# Nanobody mutants against methionine--tRNA ligase

Target, methionine--tRNA ligase: MEEAPVEEKKEEIPTEATYSDFAKLELKVGLVKSAEILEKSEKLLRLTVDFGTEERQVLSGIRKFYSPEDVVGKKFVFVTNLQRRKIMGLESQAMIMAAEDENGIVLLQPEKDITPGSKVC

Starting nanobody, numbered sequentially along the chain: EVQLVESGGGLVQPGRSLTLSCAASGFTFSDYDAGWYRQAPGKQRELVAAIYEDYTEYADSVKGRFTISRDNAKNSIYLQMNSLRPEDTALYYCARFGEVSPYAPDVWGQGTQVTVSS

Computed backbone of the complex, before any changes:
């Protein structure tokens, strides 16, 4: 074994999550209606995202990997119940989800067409 | 191994100052946004100050008293805390923000205790 010493020390990091832990997150599919570069940021895109019953503003550090044209009109996976915070005077109201490997960041999309606002489980 | 290590906490009287330091290892801190959080007994951890690219932001309760700064040569960030009040008493944590989410911490330090008391 061989498994990395995840229980290593000081700050306890749980090795397993419960279904109750997972259920605390609200994950939804969102359709990016518009995207723009923030003038004073080298990292941020400002997205307007349709979740079916509402639209939300999302700030994401994906500009290094994605242009506005790459994301507009596409559906991605978002976390919609994180504690909100203002960044550069703008409120970010959800978090776009991505995967990372040695080649960079890739956004997560539904495999097939699905209604904006659909629950992700 | 990616780590953040805070230092500089202690017991101080109201009105005094402290400087907290956070040294990063295993990664280049200047490639990431970062911030300071604090957690008082019985309360949730809250953002105190953040540094993004060329911008800084502060919780309303500390504006004008606290200053976050970065020293890339030392791979570190700092929190200068002036005019300390008893309500600033908390465990203070350094955090690195994730590359995709500008406000989601992905690495935490262990924390340094600040106690402001007569």
């Amino acid at each position: 074994m061989e498994e990395a010493p995840v229980e290593e020390k000081k700050e306890e990091i749980p090795t397993e999550a419960t279904y109750s832990d997972f259920a605390k997150l609200e994950l939804k599919v969102g359709l990016v209606k518009s995207a723009e570069i923030l003038e004073k940021s080298e990292k941020l895109l400002r997205l307007t995202v349709d979740f079916g019953t509402e639209e939300r503003q999302v700030l994401s550090g994906i500009r290094k990997f994605y242009s506005p044209e790459d994301v507009v009109g596409k559906k991605f996976v978002f976390v919609t119940n994180l504690q909100r915070r203002k960044i550069m005077g703008l409120e970010s109201q959800a978090m776009i989800m991505a995967a990372e490997d040695e080649n960079g960041i890739v956004l997560l999309q539904p495999e097939k067409d699905i209604t904006p606002g659909s629950k992700v489980c | 191994e990616v780590q953040l290590v805070e230092s500089g906490g202690g017991l101080v009287q109201p009105g005094r100052s402290l400087t907290l330091s956070c040294a990063a290892s295993g990664f280049t801190f200047s490639d990431y946004d970062a911030g300071w959080y604090r957690q008082a007994p019985g309360k949730q951890r809250e953002l105190v100050a953040a540094i993004y690219e060329d911008y800084t932001e502060y919780a309303d309760s500390v504006k004008g008293r606290f200053t976050i700064s970065r020293d890339n040569a030392k791979n570190s960030i700092y929190l200068q805390m002036n005019s300390l009040r008893p309500e600033d008493t908390a465990l203070y944590y350094c955090a690195r923000f994730g590359e995709v989410s500008p406000y989601a911490p992905d690495v935490w330090g262990q924390g340094t205790q600040v106690t402001v008391s007569s």

All structures and changes in binding described here were computed rather than measured.

## 1. Y52R/S101R/P102M/Y103R

Y52R/S101R/P102M/Y103R was predicted to leave the nanobody far less able to bind. Binder Y52 and Y103 had contacted target R85 and I87, S101 had touched target M95, and P102 had nestled against target L44, L59, S60 and I87. No reliable pose emerged. Arginines near target R85 may have been repelled, though no single mutation could be blamed.

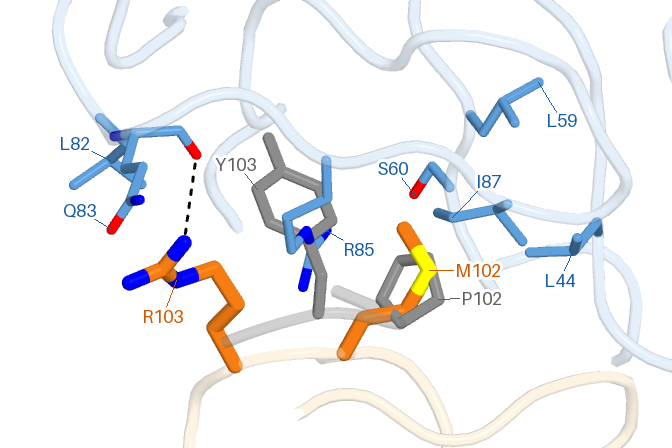
P102M and Y103R near target L44, L59, R85 and I87, with old side chains gray, new ones orange and target residues blue. These views use one predicted model apiece and draw its polar contacts as dashes; the discussion ignores those that don't recur across predictions.

## 2. Y55F

In the Y55F mutant, the modelled interaction was weakened. In CDR2, binder Y55 had rested against target K40 and M88 and hydrogen-bonded to the K40 backbone. Phenylalanine kept the ring without the hydroxyl, suggesting that this bond mattered, although the mutant's placement was uncertain.

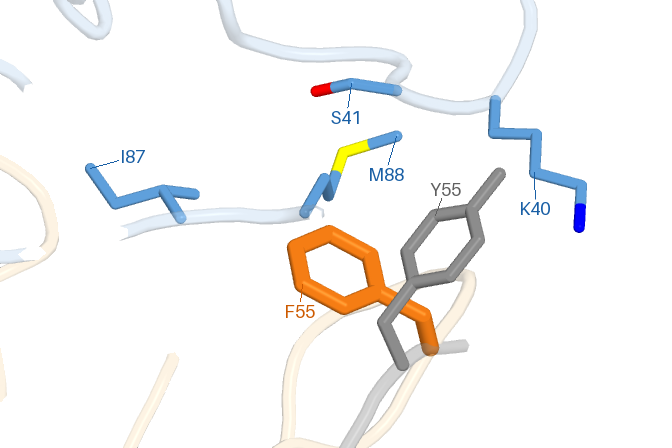
Y55F beside target K40, S41, I87 and M88.

## 3. E53Y/Y55F/E99D/V100I

With E53Y/Y55F/E99D/V100I, predicted binding went down sharply. Binder E53 had hydrogen-bonded to the target's S41–K43 loop, while in CDR3, E99 lay near target E100 and V100 touched target I62, A98 and I105. Disturbing the loop bonds may have compounded the cost of Y55F, but there was no dependable structure to check.

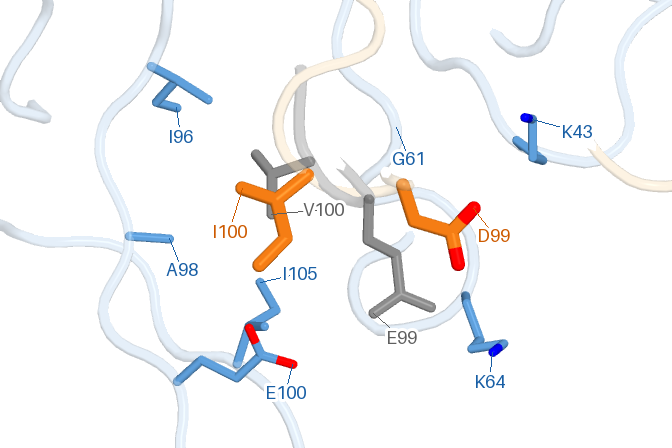
V100I and E99D among target K64, A98, E100 and I105.

## 4. Y52E

Y52E was tried, and binding dropped, per the model. Binder Y52 had hydrogen-bonded to target R85 and leaned on target I87. Glutamate could in principle pair with the arginine, but no convincing pose was found. Its charge perhaps sat poorly beside the nonpolar isoleucine.

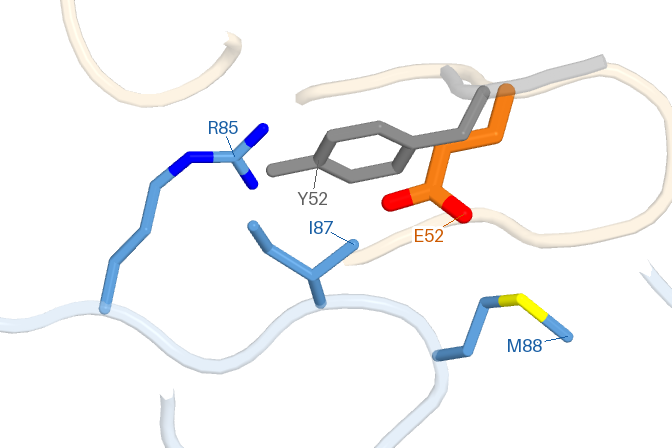
Y52E near target R85, I87 and M88.

## 5. Y52I

For Y52I, the computed verdict was a much improved binder. Isoleucine gave up the hydrogen bond to target R85 and only grazed target I87 and M88, while binder Y103 gained a hydrogen bond to the target K86 backbone. A smaller hydrophobic residue may have let the neighbouring loops settle better. This mutant became the incumbent.

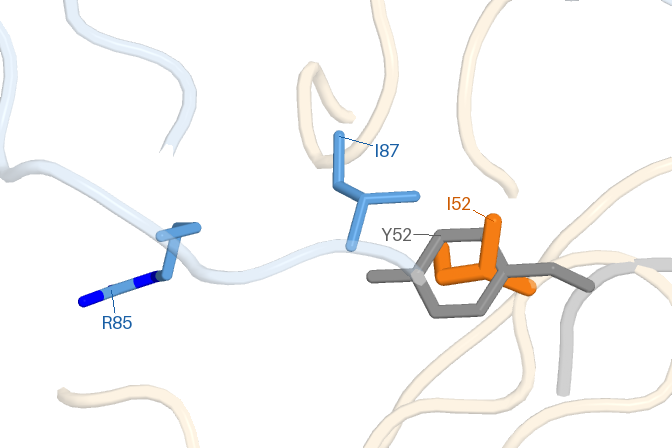
Y52I beside target R85 and I87.

## 6. D33N

Grafting D33N onto the incumbent loosened its predicted grip. In CDR1, binder D33 had formed a salt bridge with target K43, which neutral asparagine scarcely touched. Other contacts rearranged, including a new salt bridge from binder E57 to target R85, but apparently did not make up for the lost charge pair.

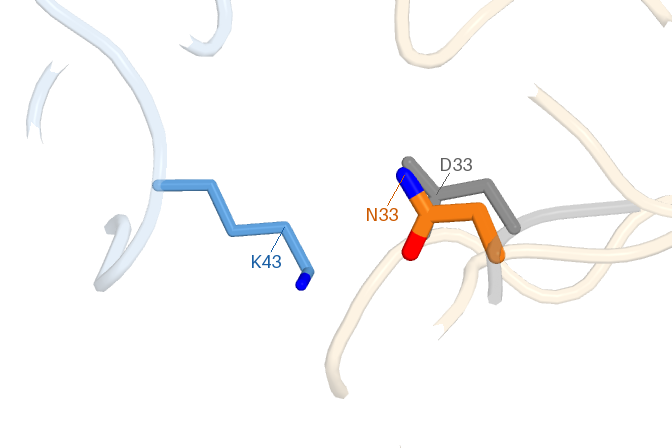
D33N opposite target K43.

## 7. E53Y/Y55F/V100I/Y103F

E53Y/Y55F/V100I/Y103F was predicted to leave the nanobody much less able to bind. The mutations removed the carboxylate of binder E53, which had bonded to target S41 and the E42 backbone, and the hydroxyl of binder Y103, which had bonded to the target K86 backbone. Lost hydrogen bonds were a plausible cause, but the mutant could not be placed reliably.

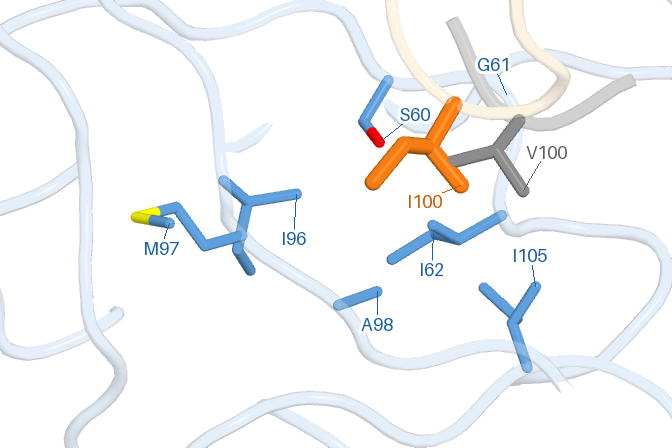
V100I near target S60, G61, I62, A98 and I105.

## 8. D33E/E53T/P102E/Y103D

In the D33E/E53T/P102E/Y103D mutant, the computed interaction was greatly weakened. Binder P102 had touched target L44 and I87, and Y103 had lain against target R85 and I87. Carboxylates probably suited this largely nonpolar patch badly, though the binder's contacts with target K43 were mutated too, and no trustworthy pose resulted.

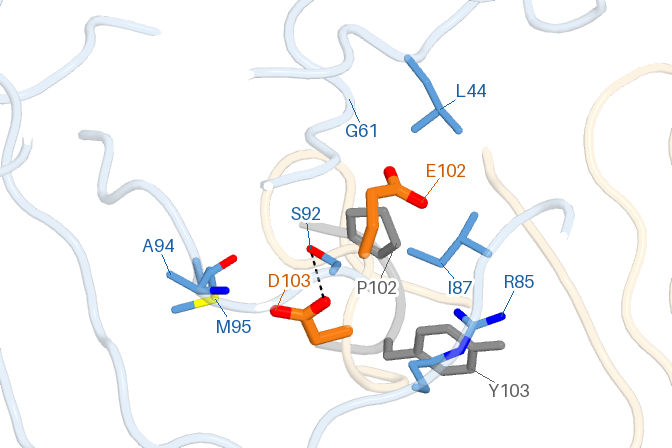
P102E and Y103D among target L44, R85, I87 and M95.

## 9. V100I

With V100I alone, predicted binding went up. Binder residue 100 kept its backbone hydrogen bonds to target S60 and G61 and its contact with I105, and now packed against target G61, I62 and F65 in place of A98. The extra carbon seemingly filled this hydrophobic site better, although binder P102 lost touch with target L44. Other mutations had evidently masked the benefit in mutant 7. The incumbent became Y52I/V100I.

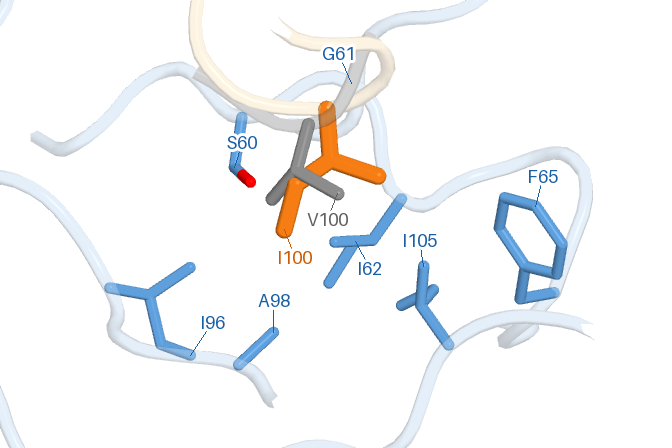
V100I among target G61, I62, F65, A98 and I105.

## 10. E99Y

E99Y was tried, and modelled binding dropped steeply. Binder E99, though close to the like charge of target E100, had formed a salt bridge with target K64 and touched F65. Tyrosine kept only the F65 contact, and binder I100 moved from target G61, I62 and F65 toward I96 and A98. Both the lost bridge and the altered packing may have contributed.

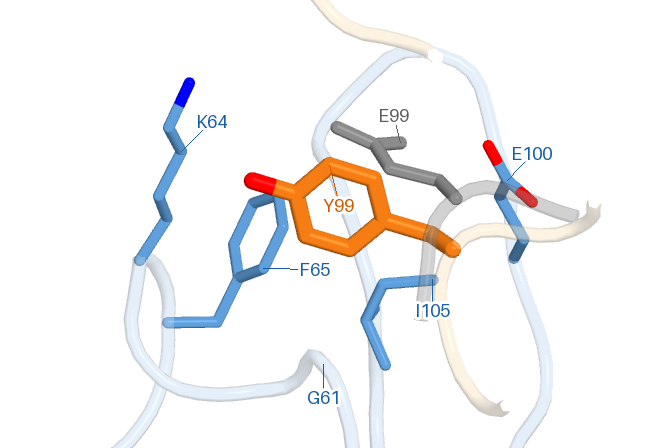
E99Y near target K64, F65 and E100.

## 11. S101Q

For S101Q, the predicted verdict was an equivalent binder. Glutamine stayed against target M95 and added a hydrogen bond to the target I96 backbone. The cost of ordering and desolvating a longer polar side chain may have cancelled that gain. The incumbent was retained.

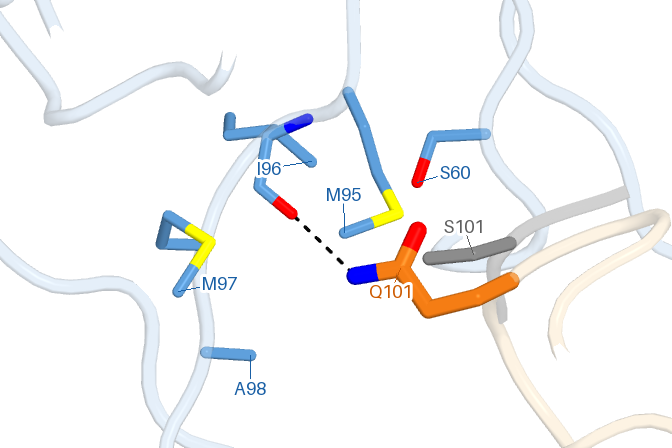
S101Q beside target M95 and I96.

## 12. A104E

Grafting A104E onto the incumbent greatly loosened its modelled grip. Binder A104 had just brushed target M95, whereas glutamate found no lasting partner. Binder P102 regained target L44, but Y103 lost its bond to the target K86 backbone. An unpaired charge beside methionine probably unsettled this stretch of CDR3.

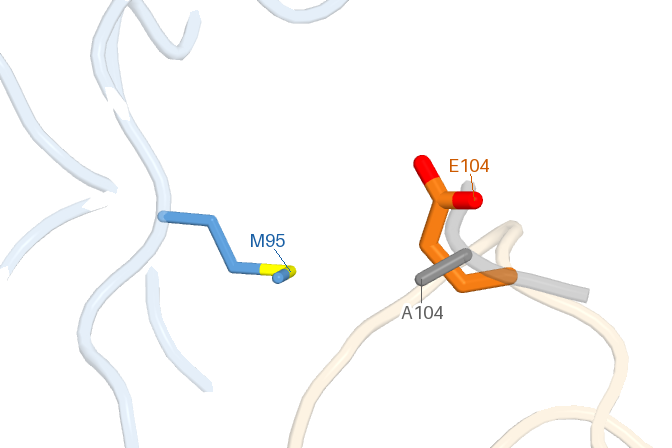
A104E near target M95.

## 13. D31S/E99Y/S101Q/A104L

D31S/E99Y/S101Q/A104L was predicted to leave the nanobody better able to bind. Binder S31, like the aspartate before it, only skimmed target K43. Y99 gave up the salt bridge to target K64 but lay against K43 and F65, Q101 bonded to the target I96 backbone, and L104 packed against target M95. Binder I52 also closed onto target I87.

Alone, E99Y had been very harmful and S101Q neutral, so context mattered. Leucine against methionine was a plausible contributor, but neither A104L nor D31S was tested separately. All four mutations were carried into the incumbent.

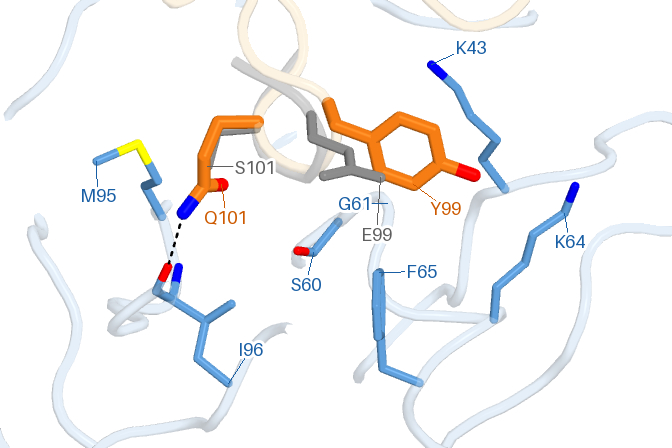
E99Y and S101Q among target K43, K64, F65, M95 and I96.

## 14. G98S

In the G98S mutant, the predicted interaction was preserved. Neither glycine nor serine at this CDR3 position made a persistent contact with the target, which probably explained why the small addition was tolerated. It was not carried forward.

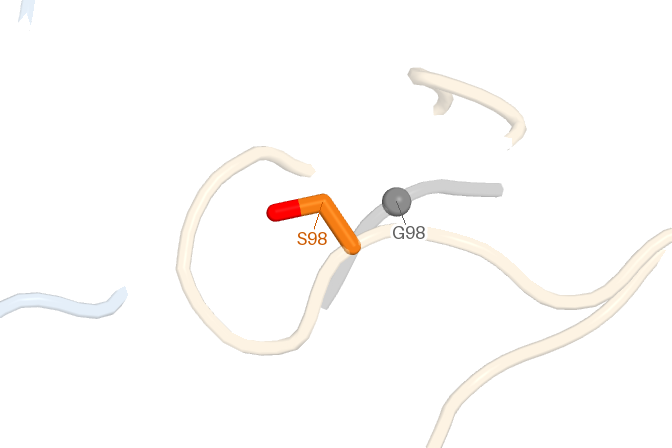
G98S, with no target residue close enough to be drawn.

## 15. Y55G

With Y55G, computed binding went down sharply. Binder Y55 had rested on target M88, and glycine offered nothing in its place. The pose shifted, separating binder L47 from target R85 and binder I52 from target I87, and breaking the bond from Y103 to the target K86 backbone. The ring appeared to brace the wider interface.

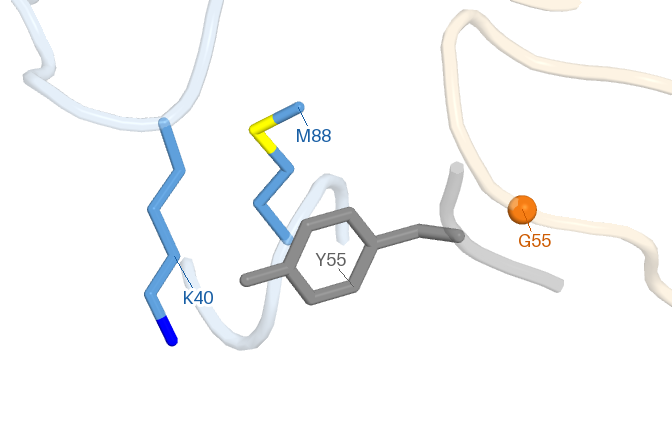
Y55G beside target K40 and M88.

## 16. S31L

S31L was tried, and binding dropped heavily, per the model. Where serine had hardly reached target K43, binder L31 bonded to it through the backbone and touched target K64. However, the nanobody shifted, and binder L47, I52 and Y99 lost their packing against target R85, I87 and K43, respectively. Bulk at this edge may have levered more useful contacts apart.

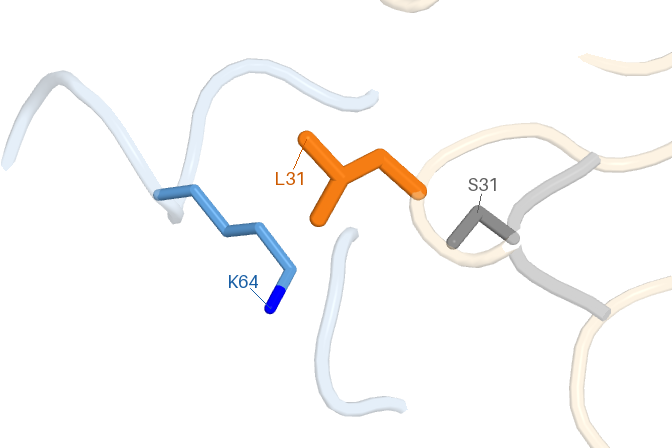
S31L near target K64.

## 17. I100F

For I100F, the modelled verdict was a roughly equivalent binder. Phenylalanine kept target G61 and I105 and reached target E100, but lost the backbone bond to S60 and the contacts with I62 and F65. Binder Y99 also left target F65. The contacts did not readily explain why these losses cost so little. The incumbent kept isoleucine.

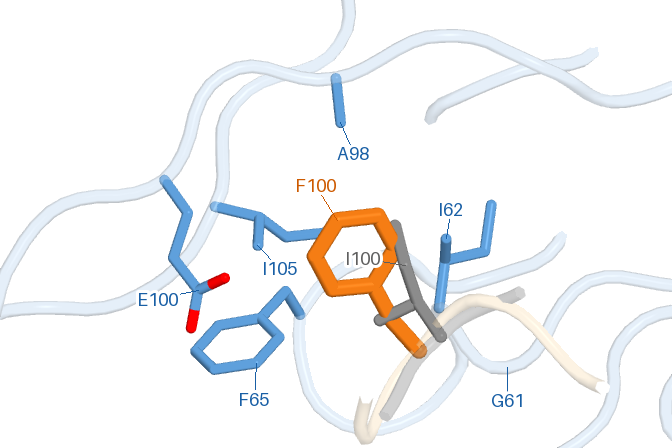
I100F among target G61, I62, F65, E100 and I105.

## The best design and what the target favored

Mutant 13 was the overall best, carrying D31S/Y52I/E99Y/V100I/S101Q/A104L. It was predicted to bind far better than the starting nanobody, with a confidently modelled interface.

Final sequence: EVQLVESGGGLVQPGRSLTLSCAASGFTFSSYDAGWYRQAPGKQRELVAAIIEDYTEYADSVKGRFTISRDNAKNSIYLQMNSLRPEDTALYYCARFGYIQPYLPDVWGQGTQVTVSS

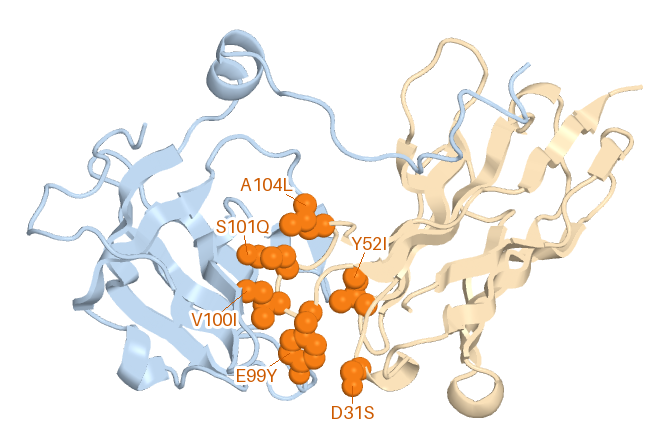
The final complex, with the target pale blue, the binder pale orange and side chains that differ from the start as orange spheres.

In CDR3, the predictions favored a hydrophobic residue larger than valine at binder position 100, against target G61 and I105, with its backbone bonded to G61. They favored keeping P102 and Y103 against target I87, although these were only mutated in combinations. Y99, Q101 and L104 succeeded as a group with S31, with Q101 and L104 covering target M95.

Elsewhere, they favored an acid at binder position 33 for target K43, isoleucine at 52 beside target I87, and tyrosine at 55 against target M88. The best design also kept binder E53 bonded to the target's S41–K43 loop and framework L47 against target R85.

The predictions argued against acids at binder positions 52 and 104, leucine's bulk at 31, trimming Y55, and making E99Y on its own. Combinations that put charges at 102 or 103 also fared badly. A new contact was not enough in itself when packing elsewhere was lost.